Researcher: The target is a cupin domain-containing protein from Haloferacaceae, possibly just one domain of it.

Target sequence: MVEHLAYTEVPDNSDVDGFEQHVLLYNYNMMLTHNVIAADAESPYHSHPHEQIGYVVSGEGTQIVDGEEYDLTPGTCYRLESGERHSMRADRDVPLEVIDIFHPVREDYLPE

Starting binder: HLSFMEYGILSRELSKLATKIFIQYMIDKNTEKPFLSFEEFMKKVREAVKKDEKLKGYSDEEVEEVGEYYYNLLITFFKNGGTLEELINPPPII

Here is the predicted structure of the unmutated complex.
Amino acid sequence: MVEHLAYTEVPDNSDVDGFEQHVLLYNYNMMLTHNVIAADAESPYHSHPHEQIGYVVSGEGTQIVDGEEYDLTPGTCYRLESGERHSMRADRDVPLEVIDIFHPVREDYLPE
Amino acid sequence: HLSFMEYGILSRELSKLATKIFIQYMIDKNTEKPFLSFEEFMKKVREAVKKDEKLKGYSDEEVEEVGEYYYNLLITFFKNGGTLEELINPPPII
């Protein structure tokens, strides 16, 4: 079954200041999200069991993975194994826009 | 062979079940370490699968294959420094 969706049609799933999240498409195995970190904002340092692949759409920033810093620029891709502790920080002047894919599906992002 | 949809249903349900099993084990043992063996884990998976109308049509072999994947995923999660609190209350961020 074919499904099309633009992130502009999806309500913001985040209630955390400085963050927008759009839960886009998902099937039984994979979930696609679109996320915006406001200029000068930084996510909490955290982990989750879900495997994650991401892609930087626009903006610049820094990802910290297990204490190591990595530059993020448009076109940067990243892969996180289950449990890798990470955070993202947008540059002071520009928001950081990424898409992220999870497996298994982030059930915590979905309504009950 | 399973169809794409049949595999996906099994996989998604077992990911949720595996999470619940690990959480319950660690709470019951009052531990931050997932000393749950694969054999012990799969015993609980098979018990739950038999009770679930959505899952009763899968073979033991299919259940074990997918169960092993999620067992290893969660073992890896804790091995990499994931915490029980994060499993119970995942941060709502990427």

Modeller: All structures and outcomes here are computed predictions, not experimental measurements.

Researcher: Binder Tyr7 grazes target Asn29, and binder Ile93 contacts target Pro44, His46 and Tyr109. Are Tyr7Thr and Ile93Asp bad news for binding?

Modeller: Yes, predicted binding suffers badly. Asp93 gains a salt bridge to target Arg106, but Thr7 has no steady contact, and their helix loses packing against target Tyr28 and Pro104, which may outweigh it.

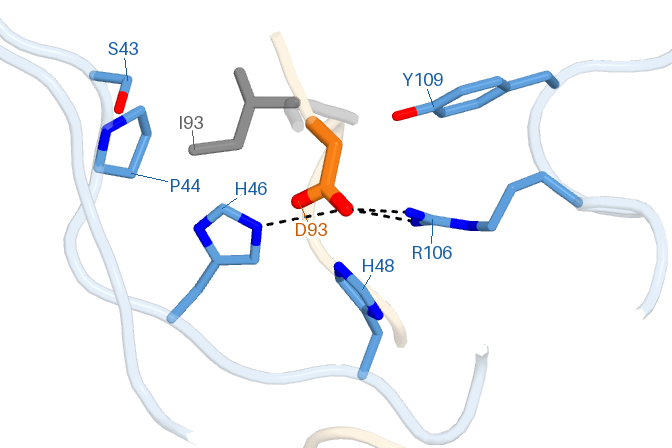
Ile93Asp near target His46 and Arg106, with the old side chain gray, the new one orange and target residues blue. Throughout, dashed lines are the polar contacts of just the one model drawn; the text counts only contacts that most of the models share.

Researcher: Binder Tyr69 hydrogen-bonds to target Glu51 and His103, and binder Leu87 rests against target Pro49. Do Tyr69Met and Leu87Thr disrupt association?

Modeller: Yes, severely, in the prediction. Met69 reaches target Pro104 but has no hydroxyl for those bonds, and Thr87 only skims Pro49. Either loss could matter.

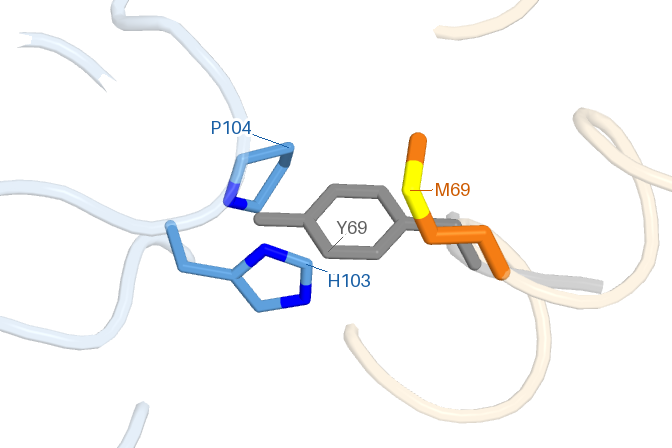
Tyr69Met near target His103 and Pro104, with the old binder laid onto the new pose.

Researcher: Binder Ser15 touches target Pro104. Is Ser15Ala worth it, with Leu87Val at the Pro49 contact?

Modeller: Probably not; binding is predicted to fall. Ala15 keeps its contact, while the shorter Val87 hardly reaches Pro49, making it the likelier cause.

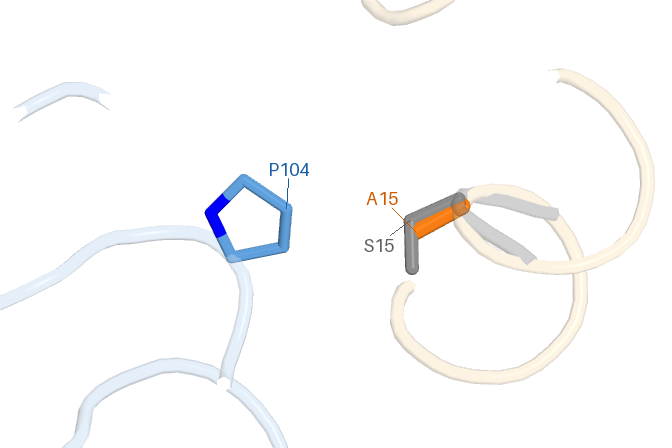
Ser15Ala beside target Pro104.

Researcher: Binder Arg12 lies against target Tyr28 and forms a salt bridge with Glu107. Binder Thr76 grazes target Ser82, and binder Pro91 contacts target His46 and Arg106. Are Arg12Gln, Thr76Pro, Leu87Met and Pro91Val bad news?

Modeller: Yes, predicted binding suffers. Val91 adds target Pro44, but neutral Gln12 loses the salt bridge, Met87 only skims Pro49, and Pro76 may strain its helix.

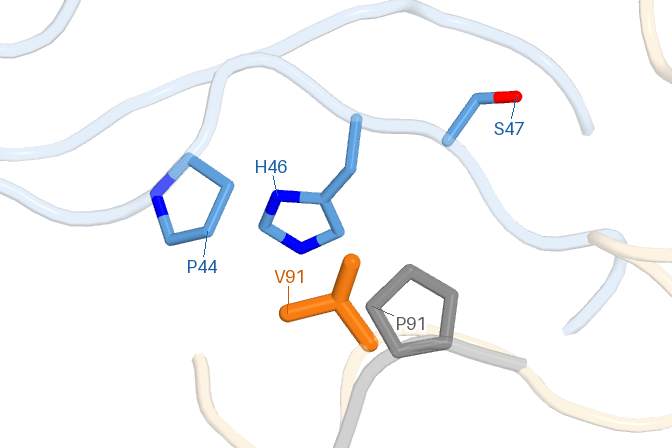
Pro91Val near target Pro44 and His46.

Researcher: Binder Gly8 grazes target Tyr28 and Asn29, and binder Gly82 grazes target Ser47, Gly83 and Arg85. Binder Tyr70 and Pro90 touch target Pro104 and Asp108, respectively. Do Gly8Tyr, Tyr70Met, Gly82Tyr and Pro90Tyr disrupt association?

Modeller: Yes, the prediction is far worse, with no reliable placement of the binder. Tyrosines may not fit where glycines sat, though that is conjecture.

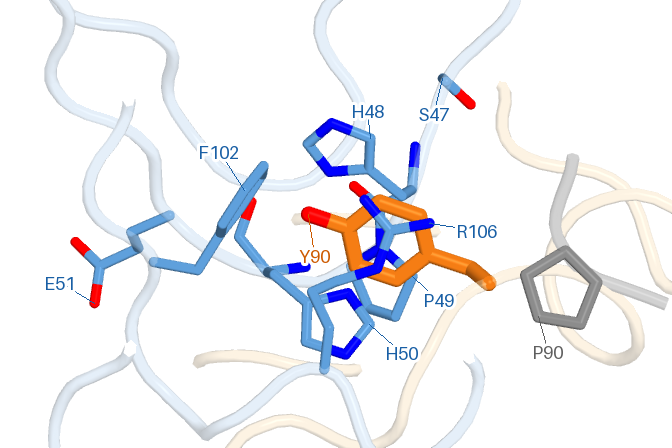
Pro90Tyr near target Pro49 and Arg106, with the variant laid onto the earlier pose.

Researcher: The binder's last residue, Ile94, nestles against target Asn35, Asp100 and Phe102, its backbone bonding to Gln52 and His86. Is Ile94Asn worth it, with Pro91Tyr beside target His46?

Modeller: Probably, yes. A gain in binding is predicted, and both carry forward. Tyr91 adds target Pro44. Asn94 hydrogen-bonds to target Asp100 and adds a backbone bond to Tyr109, so an amide may suit this partly polar pocket. Binder Ile93 shifts toward target Ser14 and Gln21.

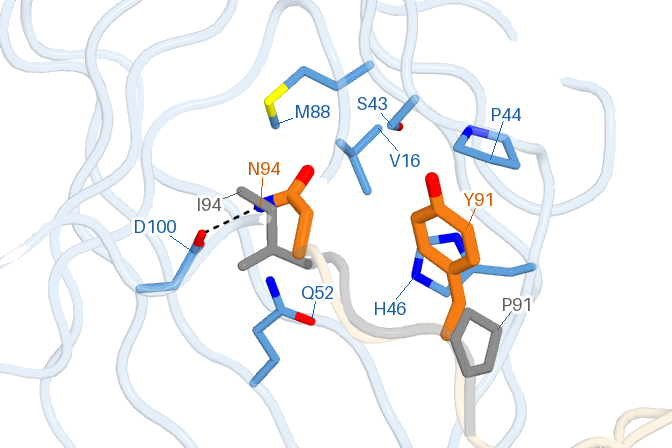
Ile94Asn and Pro91Tyr near target Pro44, His46, Gln52 and Asp100.

Researcher: Binder Ile93 now sits against target Ser14, Val16, Phe19 and Gln21. Are Ile93Gln and Arg12Lys, at the Glu107 salt bridge, bad news?

Modeller: Yes, predicted binding falls far below the best design so far. Lys12 keeps the charge yet loses the bridge. Gln93 moves toward target Ser43 and Pro44, perhaps suiting the greasy Val16 and Phe19 patch less well.

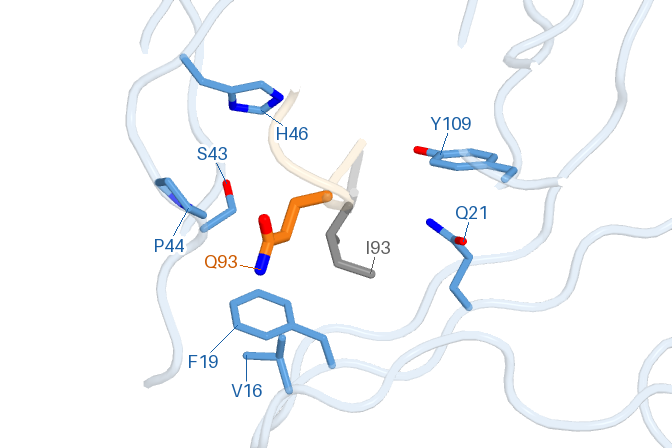
Ile93Gln near target Phe19, Ser43 and Pro44.

Researcher: Do Arg12Leu and Asn94Met, replacing the partners of target Glu107 and Asp100, disrupt association?

Modeller: Yes, weaker association is predicted. Leu12 still touches target Tyr28 and Glu107, and Met94 finds target Phe19, Ile37 and Met88. That packing apparently cannot replace the lost salt bridge and Asp100 hydrogen bond.

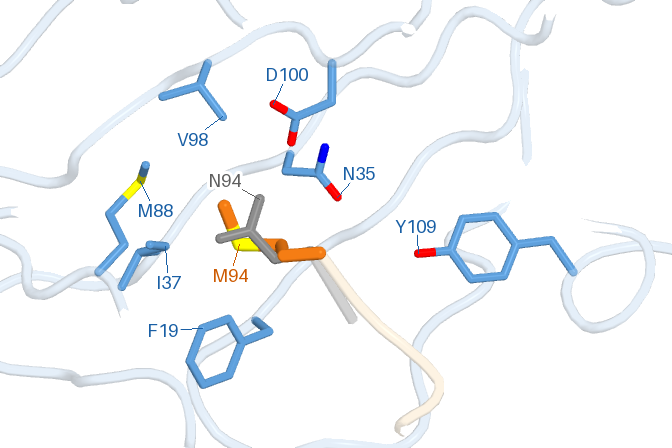
Asn94Met near target Phe19, Ile37, Met88 and Asp100.

Researcher: Binder Leu73 fits against target Glu51, Ser82 and Pro104, and binder Asn80 hydrogen-bonds to Ser82's backbone. Are Leu73Gln and Asn80Ser worth it?

Modeller: Probably not; binding is predicted to fall. Gln73 bonds to target Pro49's backbone but gives up leucine's packing, and Ser80 seems too short for the Ser82 bond.

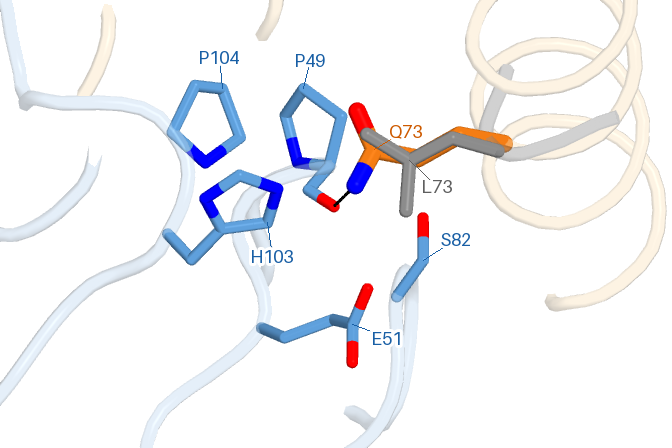
Leu73Gln near target Pro49, Glu51 and Pro104.

Researcher: Binder Met5 and Thr19 have no steady target contacts. Are Met5Glu and Thr19Glu bad news?

Modeller: No, good news: predicted binding rises, and both are kept. Glu5 grazes target Tyr28, and Glu19 grazes target Pro49 and His50. Such faint contacts don't explain the gain.

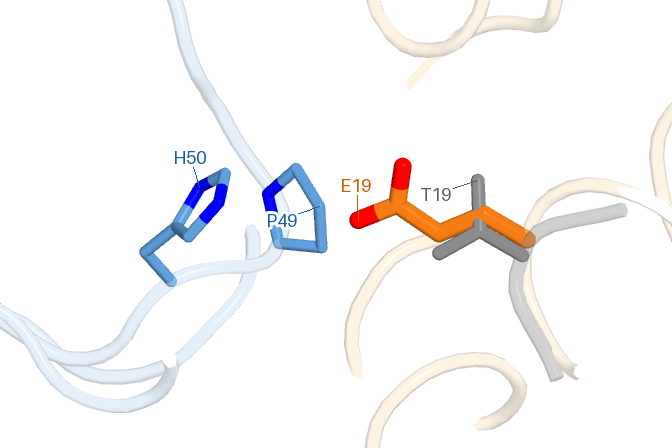
Thr19Glu near target Pro49 and His50.

Researcher: Binder Pro92's backbone bonds to target Gln21 and Tyr109. Do Pro92Met and Arg12Met, facing target Tyr28 and Glu107, disrupt association?

Modeller: Yes, a large loss is predicted. Met12 adds target Val105 but cannot form the salt bridge. Met92 meets target Asp15 and Asp108, and binder Tyr91 loses its bond to target Arg106. Proline's rigidity may help position the tail.

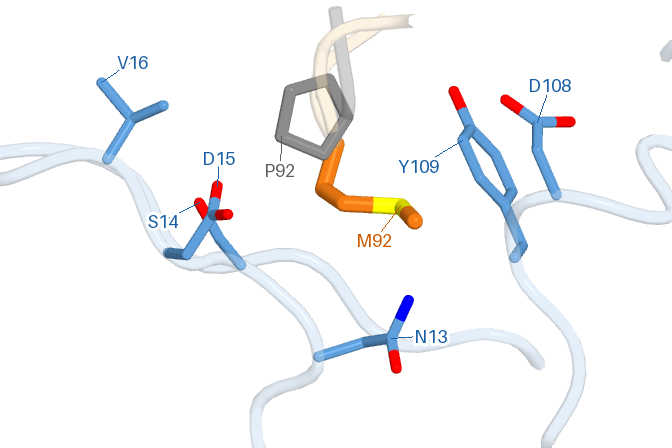
Pro92Met near target Ser14, Asp15 and Asp108.

Researcher: Are Leu87Phe and Pro90Asp worth it, where the binder touches target Pro49 and Asp108?

Modeller: Probably not; binding is predicted to fall sharply. Phe87 keeps the Pro49 contact, but Asp90 puts a negative charge beside Asp108, plausibly causing repulsion.

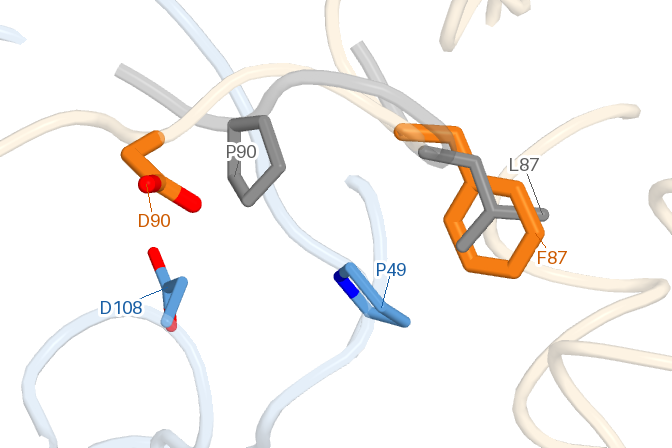
Pro90Asp and Leu87Phe near target Asp108 and Pro49, with the old binder laid onto the new pose.

Researcher: Binder Lys16, like Arg12, touches target Glu107. Binder Tyr25 has no steady contact, and binder Tyr91 covers target Pro44 and His46. Are Arg12His, Lys16Ile, Tyr25Trp and Tyr91His bad news?

Modeller: Yes, predicted binding suffers. Ile16 and His91 keep their contacts, and Trp25 makes none steadily. His12 offers Glu107 a hydrogen bond instead of a salt bridge, a possible cause.

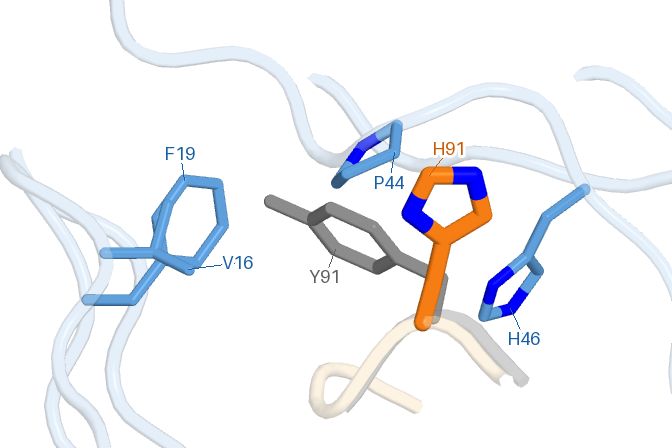
Tyr91His near target Pro44 and His46.

Researcher: Binder Phe4, Leu14 and Lys44 lack steady target contacts. Do Phe4Tyr, Leu14Met and Lys44Leu, with Lys16Ile beside target Glu107, disrupt association?

Modeller: No, association is predicted to improve, and all four carry forward. Tyr4 now leans on target Tyr28, which may help. Ile16 still touches Glu107, while Met14 and Leu44 stay off the interface. No single mutation can claim the credit.

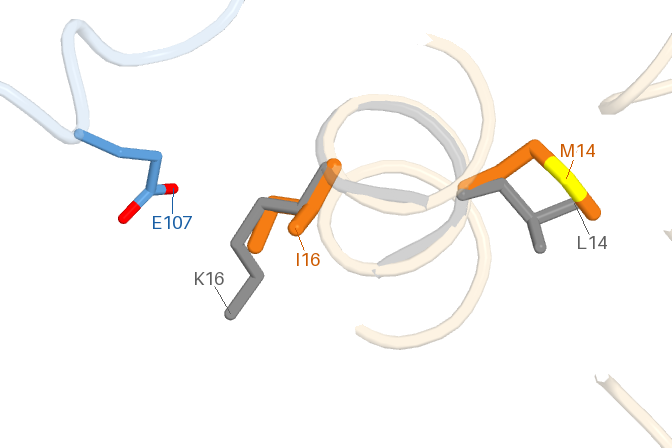
Lys16Ile and Leu14Met, with target Glu107.

Researcher: Binder Phe77 covers target His48, Pro49, Ser82 and Gly83. Is Phe77Val worth it, with Leu73Glu at the Glu51 and Pro104 contact?

Modeller: Probably not; a steep fall in binding is predicted. Val77 keeps only His48 and Pro49, and Glu73 leaves Glu51 and Pro104. Both probably erode the hydrophobic packing.

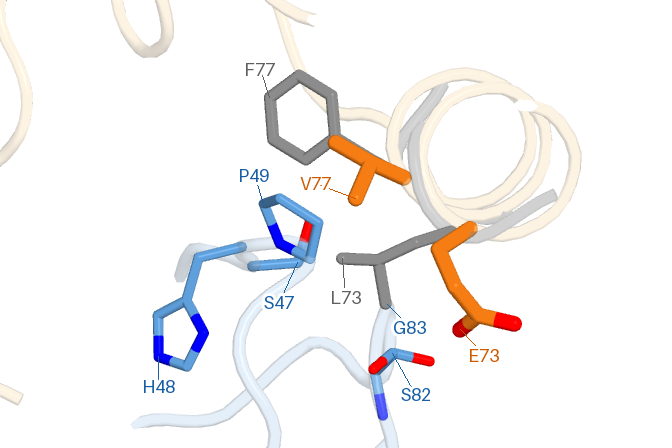
Phe77Val and Leu73Glu near target Pro49 and Ser82, with the old binder laid onto the new pose.

Researcher: Binder Ser11 hydrogen-bonds to target Asn29. Binder Glu86 hydrogen-bonds to target Ser47 and pairs with Arg85. Are Ser11Ala and Glu86Asp bad news?

Modeller: No, it's neutral news: predicted binding is about the same, and neither is kept. Those hydrogen bonds vanish, suggesting they are dispensable, while Asp86 retains the Arg85 salt bridge.

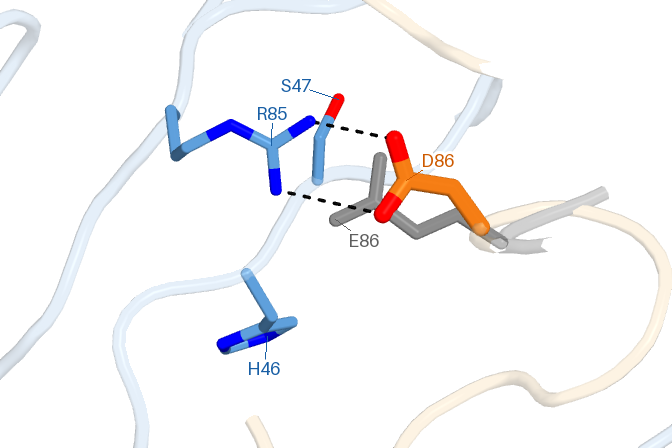
Glu86Asp near target Ser47 and Arg85.

Researcher: Do Asn80Glu and Leu87Tyr, at the contacts with target Ser82 and Pro49, disrupt association?

Modeller: Yes, severely, in the prediction. Tyr87 still meets Pro49, but Glu80 loses the Ser82 bond, probably because a carboxylate cannot donate hydrogen bonds as an amide does.

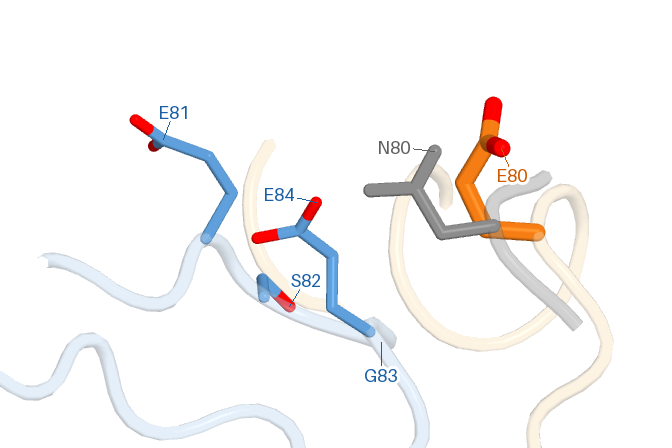
Asn80Glu near target Ser82 and Gly83.

Researcher: Binder Ile16 touches target Glu107, Leu73 and Phe77 flank target Ser82, and Ile93 meets target Val16 and Phe19. Are Ile16Thr, Leu73Glu, Phe77Trp and Ile93Phe worth it?

Modeller: Probably not; binding is predicted to fall sharply. Trp77 bonds to target Ser47 and Phe93 reaches target Ile37, but Thr16 only skims Glu107, and Glu73 sits near target Glu51, where like charges may repel.

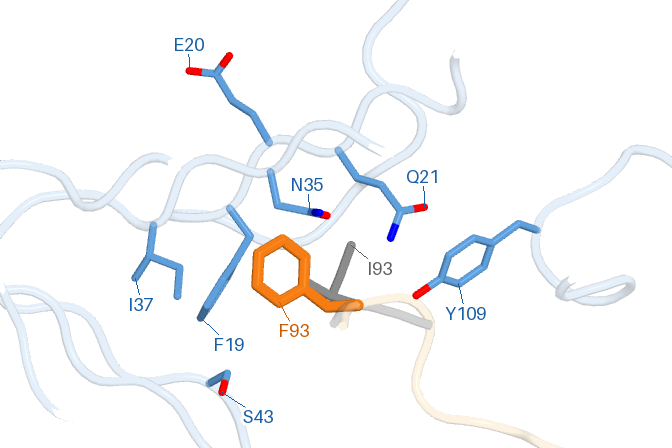
Ile93Phe near target Phe19, Gln21 and Ile37.

Researcher: Binder Glu5 now rests against target Tyr28, which binder Gly8 grazes. Are Glu5Arg and Gly8Pro bad news?

Modeller: Yes, predicted binding suffers badly. Arg5 has no steady contact, Pro8 only skims target Asn29, and binder Arg12 loses Tyr28 and its salt bridge. Proline may distort this helix.

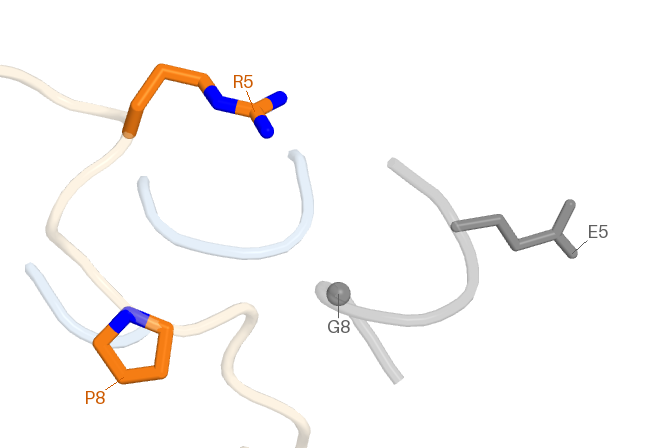
Gly8Pro and Glu5Arg, with the old binder laid onto the new pose and no target residue close enough to draw.

Researcher: Which design is best overall?

Modeller: The one combining Phe4Tyr, Met5Glu, Leu14Met, Lys16Ile, Thr19Glu, Lys44Leu, Pro91Tyr and Ile94Asn. Its predicted binding far exceeds the starting binder's, with a confidently modelled interface.

Final binder: HLSYEEYGILSREMSILAEKIFIQYMIDKNTEKPFLSFEEFMKLVREAVKKDEKLKGYSDEEVEEVGEYYYNLLITFFKNGGTLEELINPYPIN

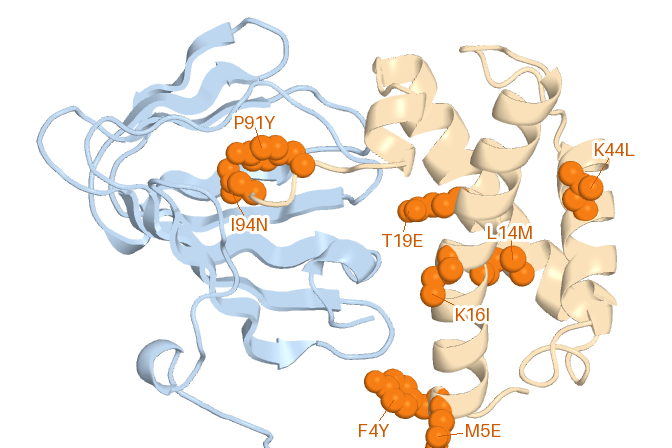
The final complex, with the target pale blue, the binder pale orange and changed side chains as orange spheres.

Researcher: What does this target want from a binder?

Modeller: Mutations always came in groups, so individual preferences are inferred. The predictions favor an intact first helix, with Tyr4, Glu5 and Ile9 around target Tyr28, and arginine at binder position 12 pairing with target Glu107. Every variant replacing that arginine fares worse.

In the middle, they favor hydrophobic Leu73, Phe77 and Leu87 around target Pro49, Ser82 and Pro104. Binder Tyr69 and Asn80 supply hydrogen bonds, and an acid at binder position 86 pairs with target Arg85. In the tail, they favor Tyr91 over target Pro44 and His46, rigid Pro92, hydrophobic Ile93, and Asn94 bonding to target Asp100.

They disfavor acids at binder positions 73, 80 and 90, proline within the contacting helices, and bulky replacements for the interface glycines.